Biochemist: The target is a bacterial anti-sigma factor antagonist: MNITSTLCNELAVVALEGDVDLRCSPALRKELLERTFERRDIVVDLSGVGYIDSSGIAGLVEAYQGARDNGTRFLLAAPSEPVLRVLRLARLDRVFTIVDSVEPLAAASPGEPLS

The starting nanobody, numbered sequentially along its chain, is: QVQLQESGGGLVQAGGSLRLSCAASGRTISMHAMGWYRQAPGKEREFVATITRRFSTDYADSVKGRFTISRDNAKNTVYLQMNSLKPEDTAVYYCAAGPSFIGPDLNRRPENYWYWGQGTQVTVSS

In silico complex, binder last:
């Protein structure tokens, strides 16, 4: 799994490519925690993710809770159908704010509110 | 920056039809959710219809079966076909664009649309 983090108008775009499992979950968790320590709004771009297991899910939930504690936004973008199905089974599709594509967020005017 | 321009409004008798168009410029809207809202004088702006990036549609109950939202991404344009018009449909109609959300309700919320047109008047006479 590769993690690429970029900053777009104060929004941290954390792009993942590859499967998110126990081998990669510590790196993902570390990356997301650093963004929450910086108090940044975060979008996790899931467009390159074909599979996510319970360890990956736990990392996302931890980052969501960190953002909530900070009063910052945490979003998921572009989950594949298998990933979206995992989120729905865990009943997290109603917890996370999920967008179809990262592009409108990354190109948005600075300071535009997120949902 | 996305700029939206509505057209196709006008005066029509009850029972008639109108087709509104909303042309986008500045950027393509193929990755956005698109919506139509309306506002009658002295009333709050109300949701009419939305279409997601993936062409899933949703409608206010007051217009279901009469109005159809559609999009043509090659023309960077969204449409509202309005049939069986009633005097209570009289309003300024606004086109809007924003992130395309997965899940219920978020694409109905006006605060989730970041770009708005100037509006086009639709007047339905009895």
């Amino acid at each position: 799994m590769n993690i690429t983090s970029t900053l777009c108008n104060e929004l941290a775009v954390v792009a993942l490519e590859g499967d998110v499992d126990l081998r990669c979950s510590p790196a993902l968790r570390k990356e997301l925690l650093e963004r929450t320590f910086e108090r940044r709004d975060i979008v996790v771009d899931l467009s390159g993710v074909g599979y996510i297991d319970s360890s990956g899910i736990a990392g996302l939930v931890e980052a969501y809770q960190g953002a909530r504690d900070n009063g910052t936004r945490f979003l998921l973008a572009a989950p594949s159908e298998p990933v979206l199905r995992v989120l729905r089974l865990a009943r997290l599709d109603r917890v996370f704010t999920i967008v179809d594509s990262v592009e409108p967020l990354a190109a948005a005017s600075p300071g535009e509110p997120l949902s | 920056q996305v700029q939206l321009q509505e057209s196709g409004g006008g005066l029509v008798q009850a029972g008639g039809s109108l087709r509104l168009s909303c042309a986008a410029s500045g950027r393509t809207i193929s990755m956005h959710a698109m919506g139509w809202y309306r506002q009658a004088p002295g009333k709050e702006r109300e949701f009419v219809a939305t279409i997601t990036r993936r062409f899933s549609t949703d409608y206010a109950d007051s217009v279901k079966g009469r109005f159809t939202i559609s999009r043509d991404n090659a023309k960077n344009t969204v449409y509202l076909q309005m049939n069986s018009l009633k005097p209570e449909d009289t309003a300024v109609y606004y086109c809007a664009a924003g992130p395309s959300f997965i899940g219920p309700d978020l694409n109905r919320r006006p605060e989730n649309y970041w770009y708005w047109g100037q509006g086009t008047q639709v007047t339905v006479s009895s």

Structural biologist: All the structures and binding changes we discuss are computed predictions, not experimental observations.

Biochemist: I'm curious whether S100R+N112S+Y115N leaves the target bound more firmly than the starting design does.

Structural biologist: No, far less firmly, by prediction. In the binder's CDR3 loop, Ser100 makes a backbone-to-backbone hydrogen bond with target Asp100, while Asn112 and Tyr115 only graze the target. The variant cannot be placed reliably. A bulky arginine may disturb that backbone pairing, but any of the three mutations could be responsible.

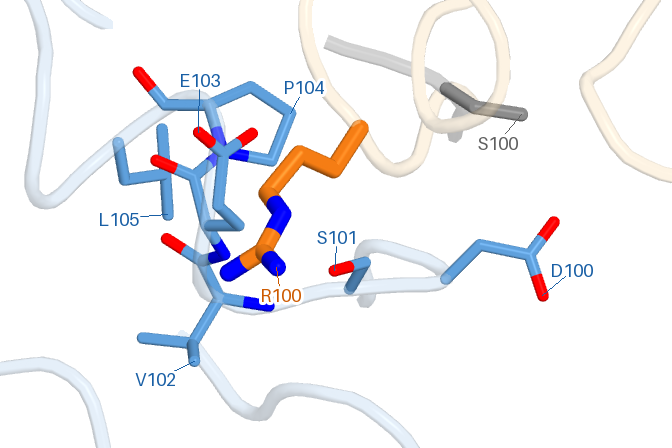
S100R is laid onto the earlier design's pose near target Asp100 and Ser101, with the old side chain gray, the new one orange and target residues blue. In every panel, a dashed line is a polar contact in that particular model; a bond that most other predictions lack is treated as absent in the text.

Biochemist: How do you rate I102L as a modification to binding?

Structural biologist: Very harmful, most likely. Binder Ile102, in CDR3, rests against target Pro79, Leu84, Ile98, Val99 and Asp100, and its backbone hydrogen-bonds to that of Ile98. With leucine, no dependable complex is predicted. The two are equally large, so this mostly hydrophobic patch seems to need isoleucine's shape, branched close to the backbone.

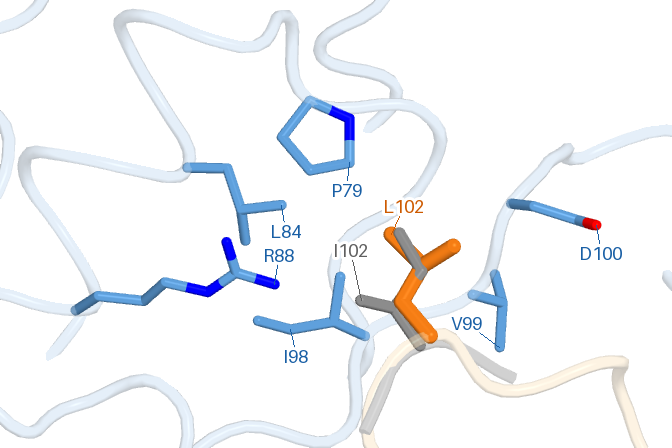
I102L is shown beside target Pro79, Leu84 and Ile98.

Biochemist: Relative to the starting design, is F101Y+I102F+N112L a tighter or a looser binder?

Structural biologist: Much looser in the prediction, with no clear binding position. Binder Phe101 originally lies against target Thr97, Val99 and Ser115. Adding a hydroxyl there and a ring at neighboring position 102 may crowd the interface, though I can't separate those effects from N112L.

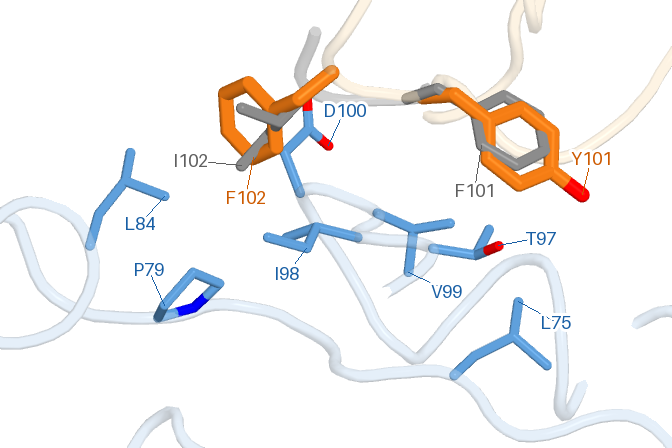
F101Y+I102F is shown near target Leu84, Thr97, Ile98 and Val99.

Biochemist: Does F101Q+I102Y hold the target more firmly than the starting design?

Structural biologist: No, it is expected to hold far less firmly, and its placement is uncertain. Glutamine replaces the ring covering target Val99 with a polar amide, while tyrosine brings extra bulk toward target Leu84 and Ile98. Either could spoil the hydrophobic fit.

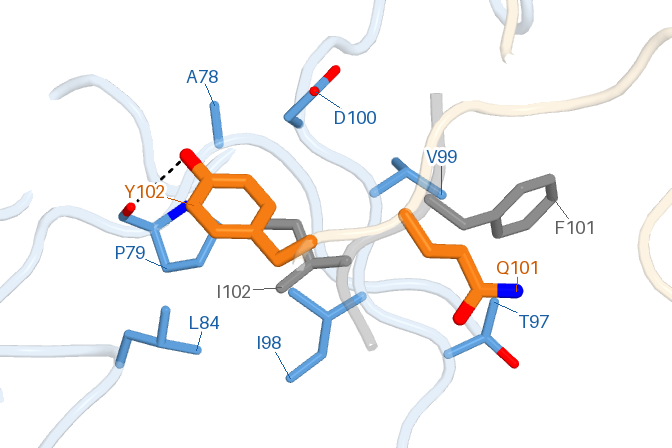
F101Q+I102Y is shown with target Pro79, Leu84, Ile98 and Val99.

Biochemist: How would you rate F101M on its own?

Structural biologist: Harmful to predicted binding. Methionine still touches target Val99 but gives up Thr97 and Ser115. A flexible, narrow side chain probably covers this surface less well than a flat ring, so the binder keeps Phe101.

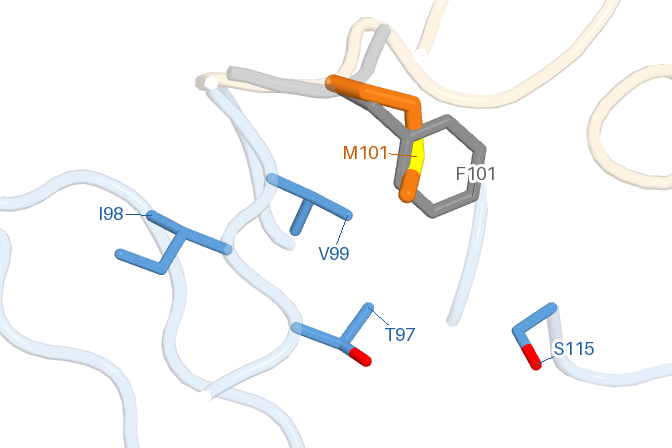
F101M is shown beside target Thr97, Val99 and Ser115.

Biochemist: Is the G103N variant tighter or looser than the starting design?

Structural biologist: Tighter, as modelled, and it becomes the best design so far. Binder Gly103, in CDR3, has no lasting contact, whereas asparagine leans against target Arg94 and hydrogen-bonds to it. An amide oxygen suits arginine's hydrogen-bond donors, and that gain apparently outweighs binder Ile102 losing touch with target Pro79 and Val99.

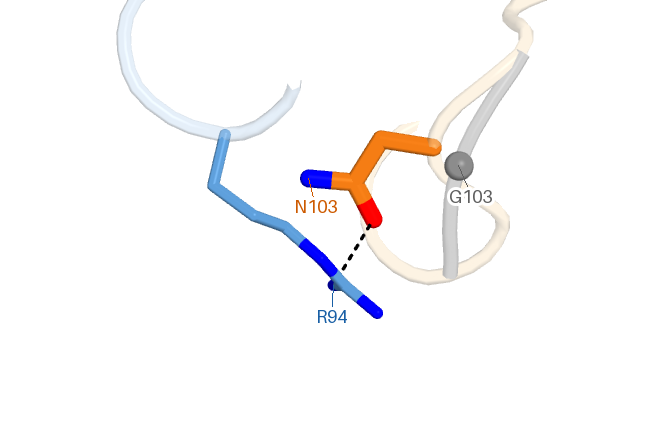
G103N is shown next to target Arg94.

Biochemist: With Asn103 carried forward, does R53H+L106T+Y115H leave the target more firmly bound?

Structural biologist: No, less firmly, by prediction. In the binder's CDR2, histidine still touches target Asp100 but lacks Arg53's salt bridge. The two CDR3 mutations remove faint contacts with target Thr97 and Ala108. Binder Ser100 gains packing against target Asp100, while binder Trp114 leaves target Pro104. The lost charge pairing may matter, but it isn't isolated here.

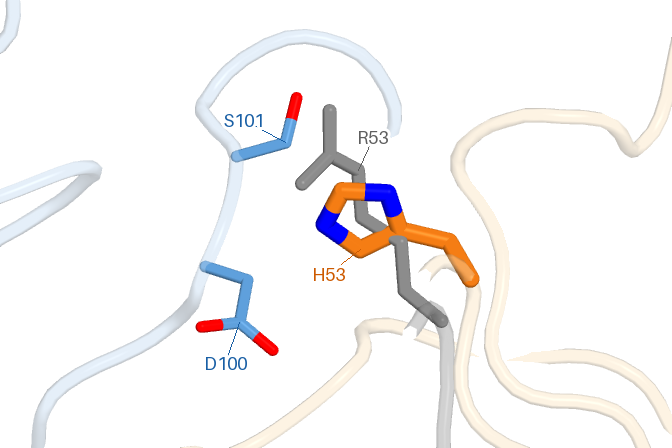
R53H is shown with target Asp100 and Ser101.

Biochemist: What is your rating of S100N?

Structural biologist: Most likely harmful to binding. In the best design so far, binder Ser100 hydrogen-bonds to target Asp100 through both backbone and side chain, and asparagine keeps only the backbone bond. Binder Pro99 and Trp114 pick up target Val99 and Arg73, respectively, but binder Met31 and Trp114 both lose target Pro104. The small hydroxyl seems the better fit.

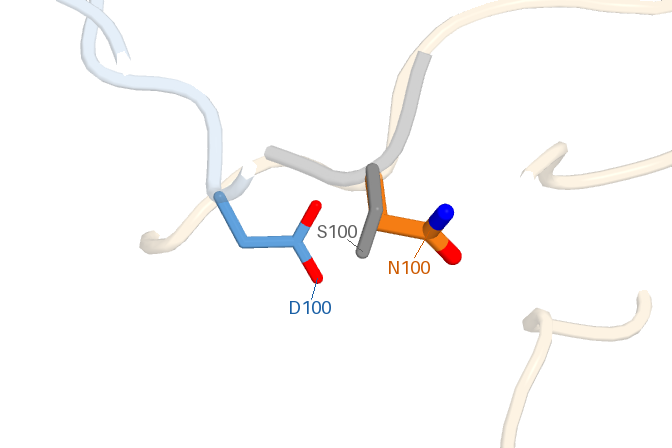
S100N is shown beside target Asp100.

Biochemist: Relative to the best design so far, is F101W tighter or looser?

Structural biologist: Far looser, as computed, with no trustworthy arrangement of the complex. Binder Phe101 sits on target Thr97 and Val99, and tryptophan's double ring may be too large there. Together with the methionine result, this suggests that shape matters as well as hydrophobicity.

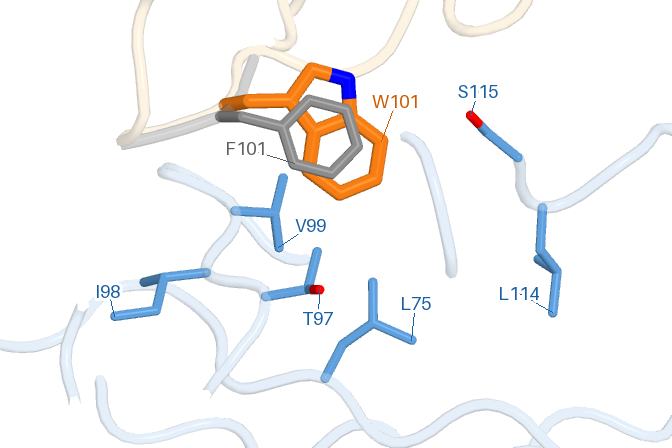
F101W is shown among target Leu75, Thr97, Val99 and Leu114.

Biochemist: I'd appreciate your insight on whether N103H gives a firmer hold.

Structural biologist: No, the predicted hold is weaker. Like binder Asn103, histidine touches target Arg94 and hydrogen-bonds to it. It even adds packing against target Asp93 and a hydrogen bond to that residue's backbone. The contacts don't explain the decline, and Asn103 stays.

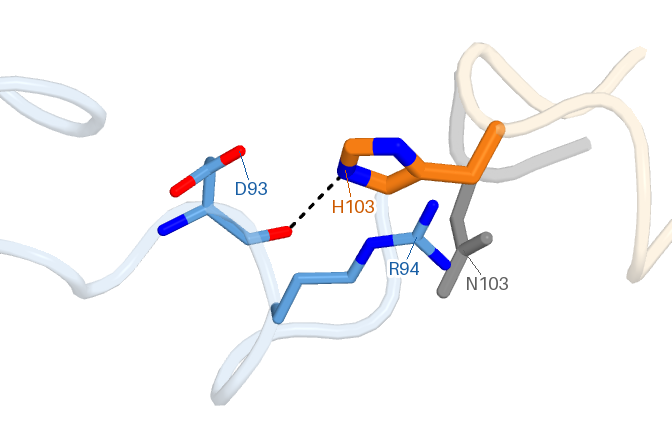
N103H is shown with target Asp93 and Arg94.

Biochemist: How do you rate P99T+S100R?

Structural biologist: Very harmful, the prediction says, and it gives no reliable complex. Binder Pro99 normally meets target Leu105, and its ring may hold CDR3 in shape for binder Ser100 to bond with target Asp100. Arginine could in principle pair with that aspartate, yet both variants carrying it fare badly, although neither tests it alone.

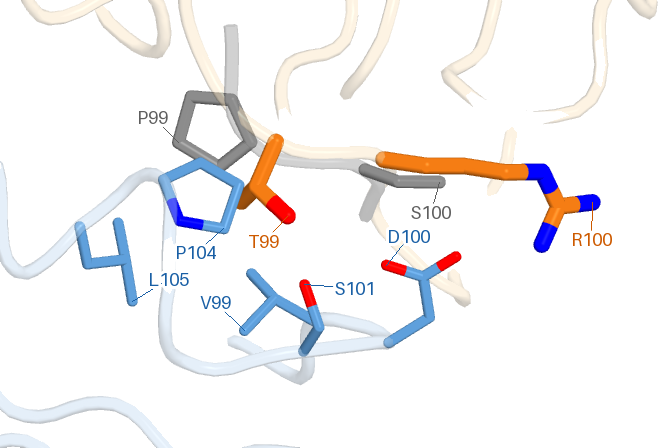
P99T+S100R is shown near target Asp100, Pro104 and Leu105.

Biochemist: Is P99L+S100H tighter or looser than the best design so far?

Structural biologist: It is expected to be much looser, and its contacts can't be assigned with confidence. Leucine remains hydrophobic, which should suit target Leu105, but lacks proline's rigidity. Histidine puts a ring where serine's hydroxyl bonds to target Asp100. Altered loop shape, crowding or both could account for it.

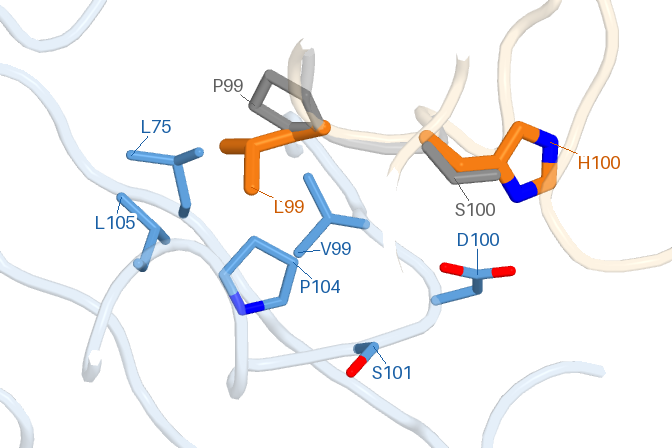
P99L+S100H is shown beside target Val99, Asp100 and Leu105.

Biochemist: Does M31S+H32Y+W114R leave the target bound more firmly?

Structural biologist: Yes, more firmly in the prediction, making this the best design so far. In the binder's CDR1, Ser31 loses methionine's contact with target Ser101 but keeps Glu103 and Pro104, adding a hydrogen bond to the glutamate. Binder Tyr32 rests on target Pro104, as histidine does.

In CDR3, Arg114 trades packing against target Pro104 and Leu105 for a salt bridge with target Glu112. Binder Arg53 also gains contact with target Ser101. New partners for two acidic residues plausibly help, but the credit belongs to the set.

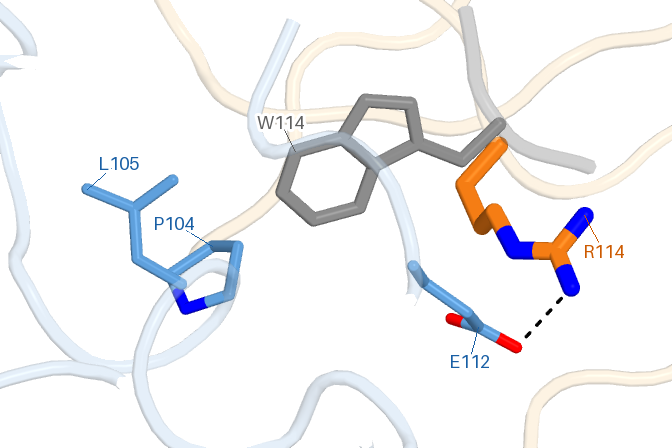
W114R is shown with target Pro104, Leu105 and Glu112.

Biochemist: On that background, how would you rate Y32D+F101L?

Structural biologist: Very harmful to computed binding, with no convincing placement on the target. Aspartate replaces the ring against target Pro104 with a negative charge near an already acidic surface. Leucine offers target Thr97 and Val99 less area than phenylalanine does. Either change may be costly.

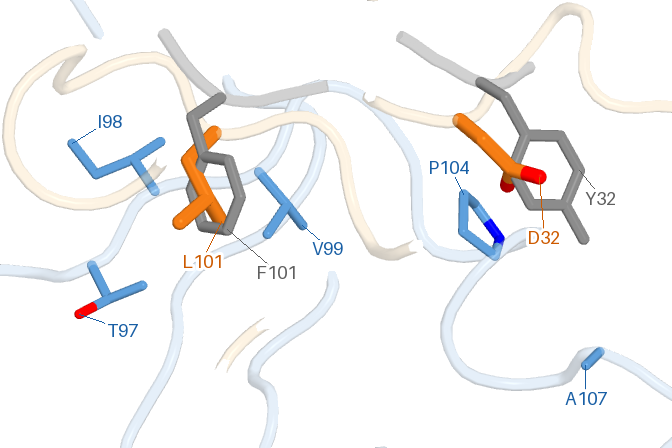
Y32D+F101L is shown near target Thr97, Val99 and Pro104.

Biochemist: Compared with the best design so far, is R53H+R114W tighter or looser?

Structural biologist: Tighter, as modelled, so both mutations are carried forward. Binder Trp114 returns, giving up the salt bridge to target Glu112 to cover target Pro104, Leu105, Ala108 and Leu114. Binder His53 keeps touching target Asp100 but loses that salt bridge and the contact with target Ser101, while binder Ser100 gains packing against the aspartate.

Burying tryptophan on a hydrophobic patch may drive the improvement. R53H also appears in an earlier variant that fares worse, so its own effect is unresolved.

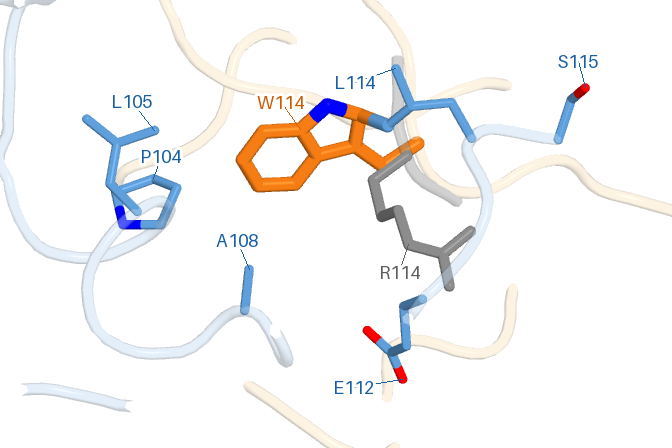
R114W is shown among target Pro104, Leu105, Ala108 and Leu114.

Biochemist: I'm curious whether adding Y113I makes the hold firmer.

Structural biologist: No, it is predicted to be less firm. Neither tyrosine nor isoleucine at this CDR3 position keeps a contact with the target, yet binder Pro99 loses target Leu105. Binder Tyr113 may therefore help indirectly by supporting the loop.

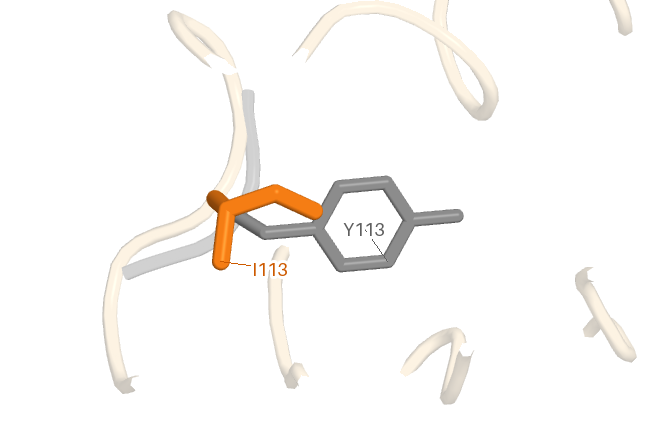
Y113I is shown with no target residue close enough to draw.

Biochemist: How do you rate R54G+S100Y+Y113W?

Structural biologist: Very harmful to predicted binding. Glycine removes the packing and salt bridge between binder Arg54, in CDR2, and target Asp100. Binder Tyr100 retains the backbone bond and packing with that aspartate but loses serine's additional hydrogen bond. Binder His53 switches from packing to hydrogen-bonding with it, and binder position 113 still has no stable target contact. Poorer engagement of the aspartate is a plausible cause, though the mutations aren't separated.

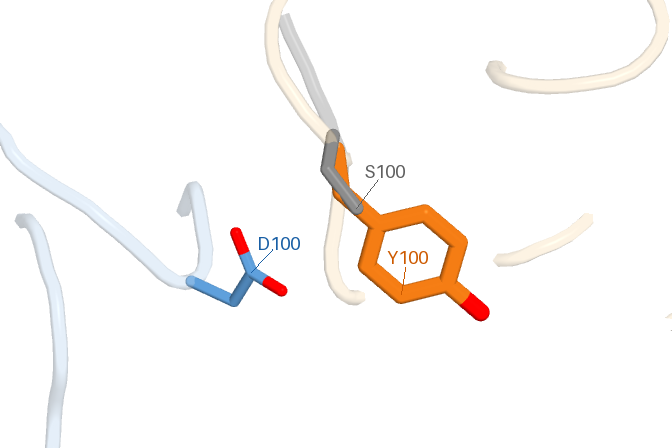
S100Y is shown beside target Asp100.

Biochemist: Which design comes out best overall?

Structural biologist: The one carrying M31S+H32Y+R53H+G103N relative to the start. It is predicted to bind far better than the starting design, with a confidently modelled interface. Its sequence is: QVQLQESGGGLVQAGGSLRLSCAASGRTISSYAMGWYRQAPGKEREFVATITHRFSTDYADSVKGRFTISRDNAKNTVYLQMNSLKPEDTAVYYCAAGPSFINPDLNRRPENYWYWGQGTQVTVSS

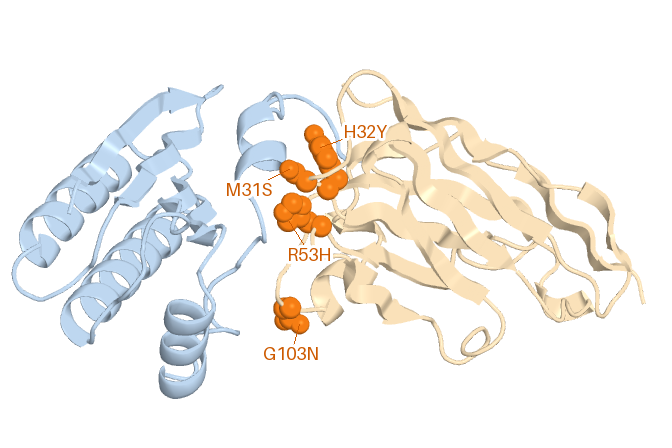
The whole final complex is shown with the target pale blue, the binder pale orange and the side chains that differ from the start as orange spheres.

Biochemist: What does this target want from a binder?

Structural biologist: The predictions favor a closely fitted CDR3 whose backbone pairs with target Ile98 and Asp100. On the binder, that means rigid Pro99 against target Leu105, small Ser100 bonding to target Asp100, flat Phe101 over target Thr97 and Val99, and branched Ile102 against target Leu84 and Ile98. At binder position 103, asparagine facing target Arg94 is preferred to glycine or histidine.

Around that core, they favor binder Trp114 on the hydrophobic patch around target Leu105, and positively charged binder Arg54 paired with target Asp100. In CDR1, a small hydroxyl at 31 and a ring at 32 suit target Glu103 and Pro104. These outer preferences are less certain because they come from combined mutations.

The predictions argue against enlarging binder Ser100, reshaping Phe101 or Ile102 even conservatively, and assuming that a residue such as Tyr113 is free to change just because it makes no steady contact with the target.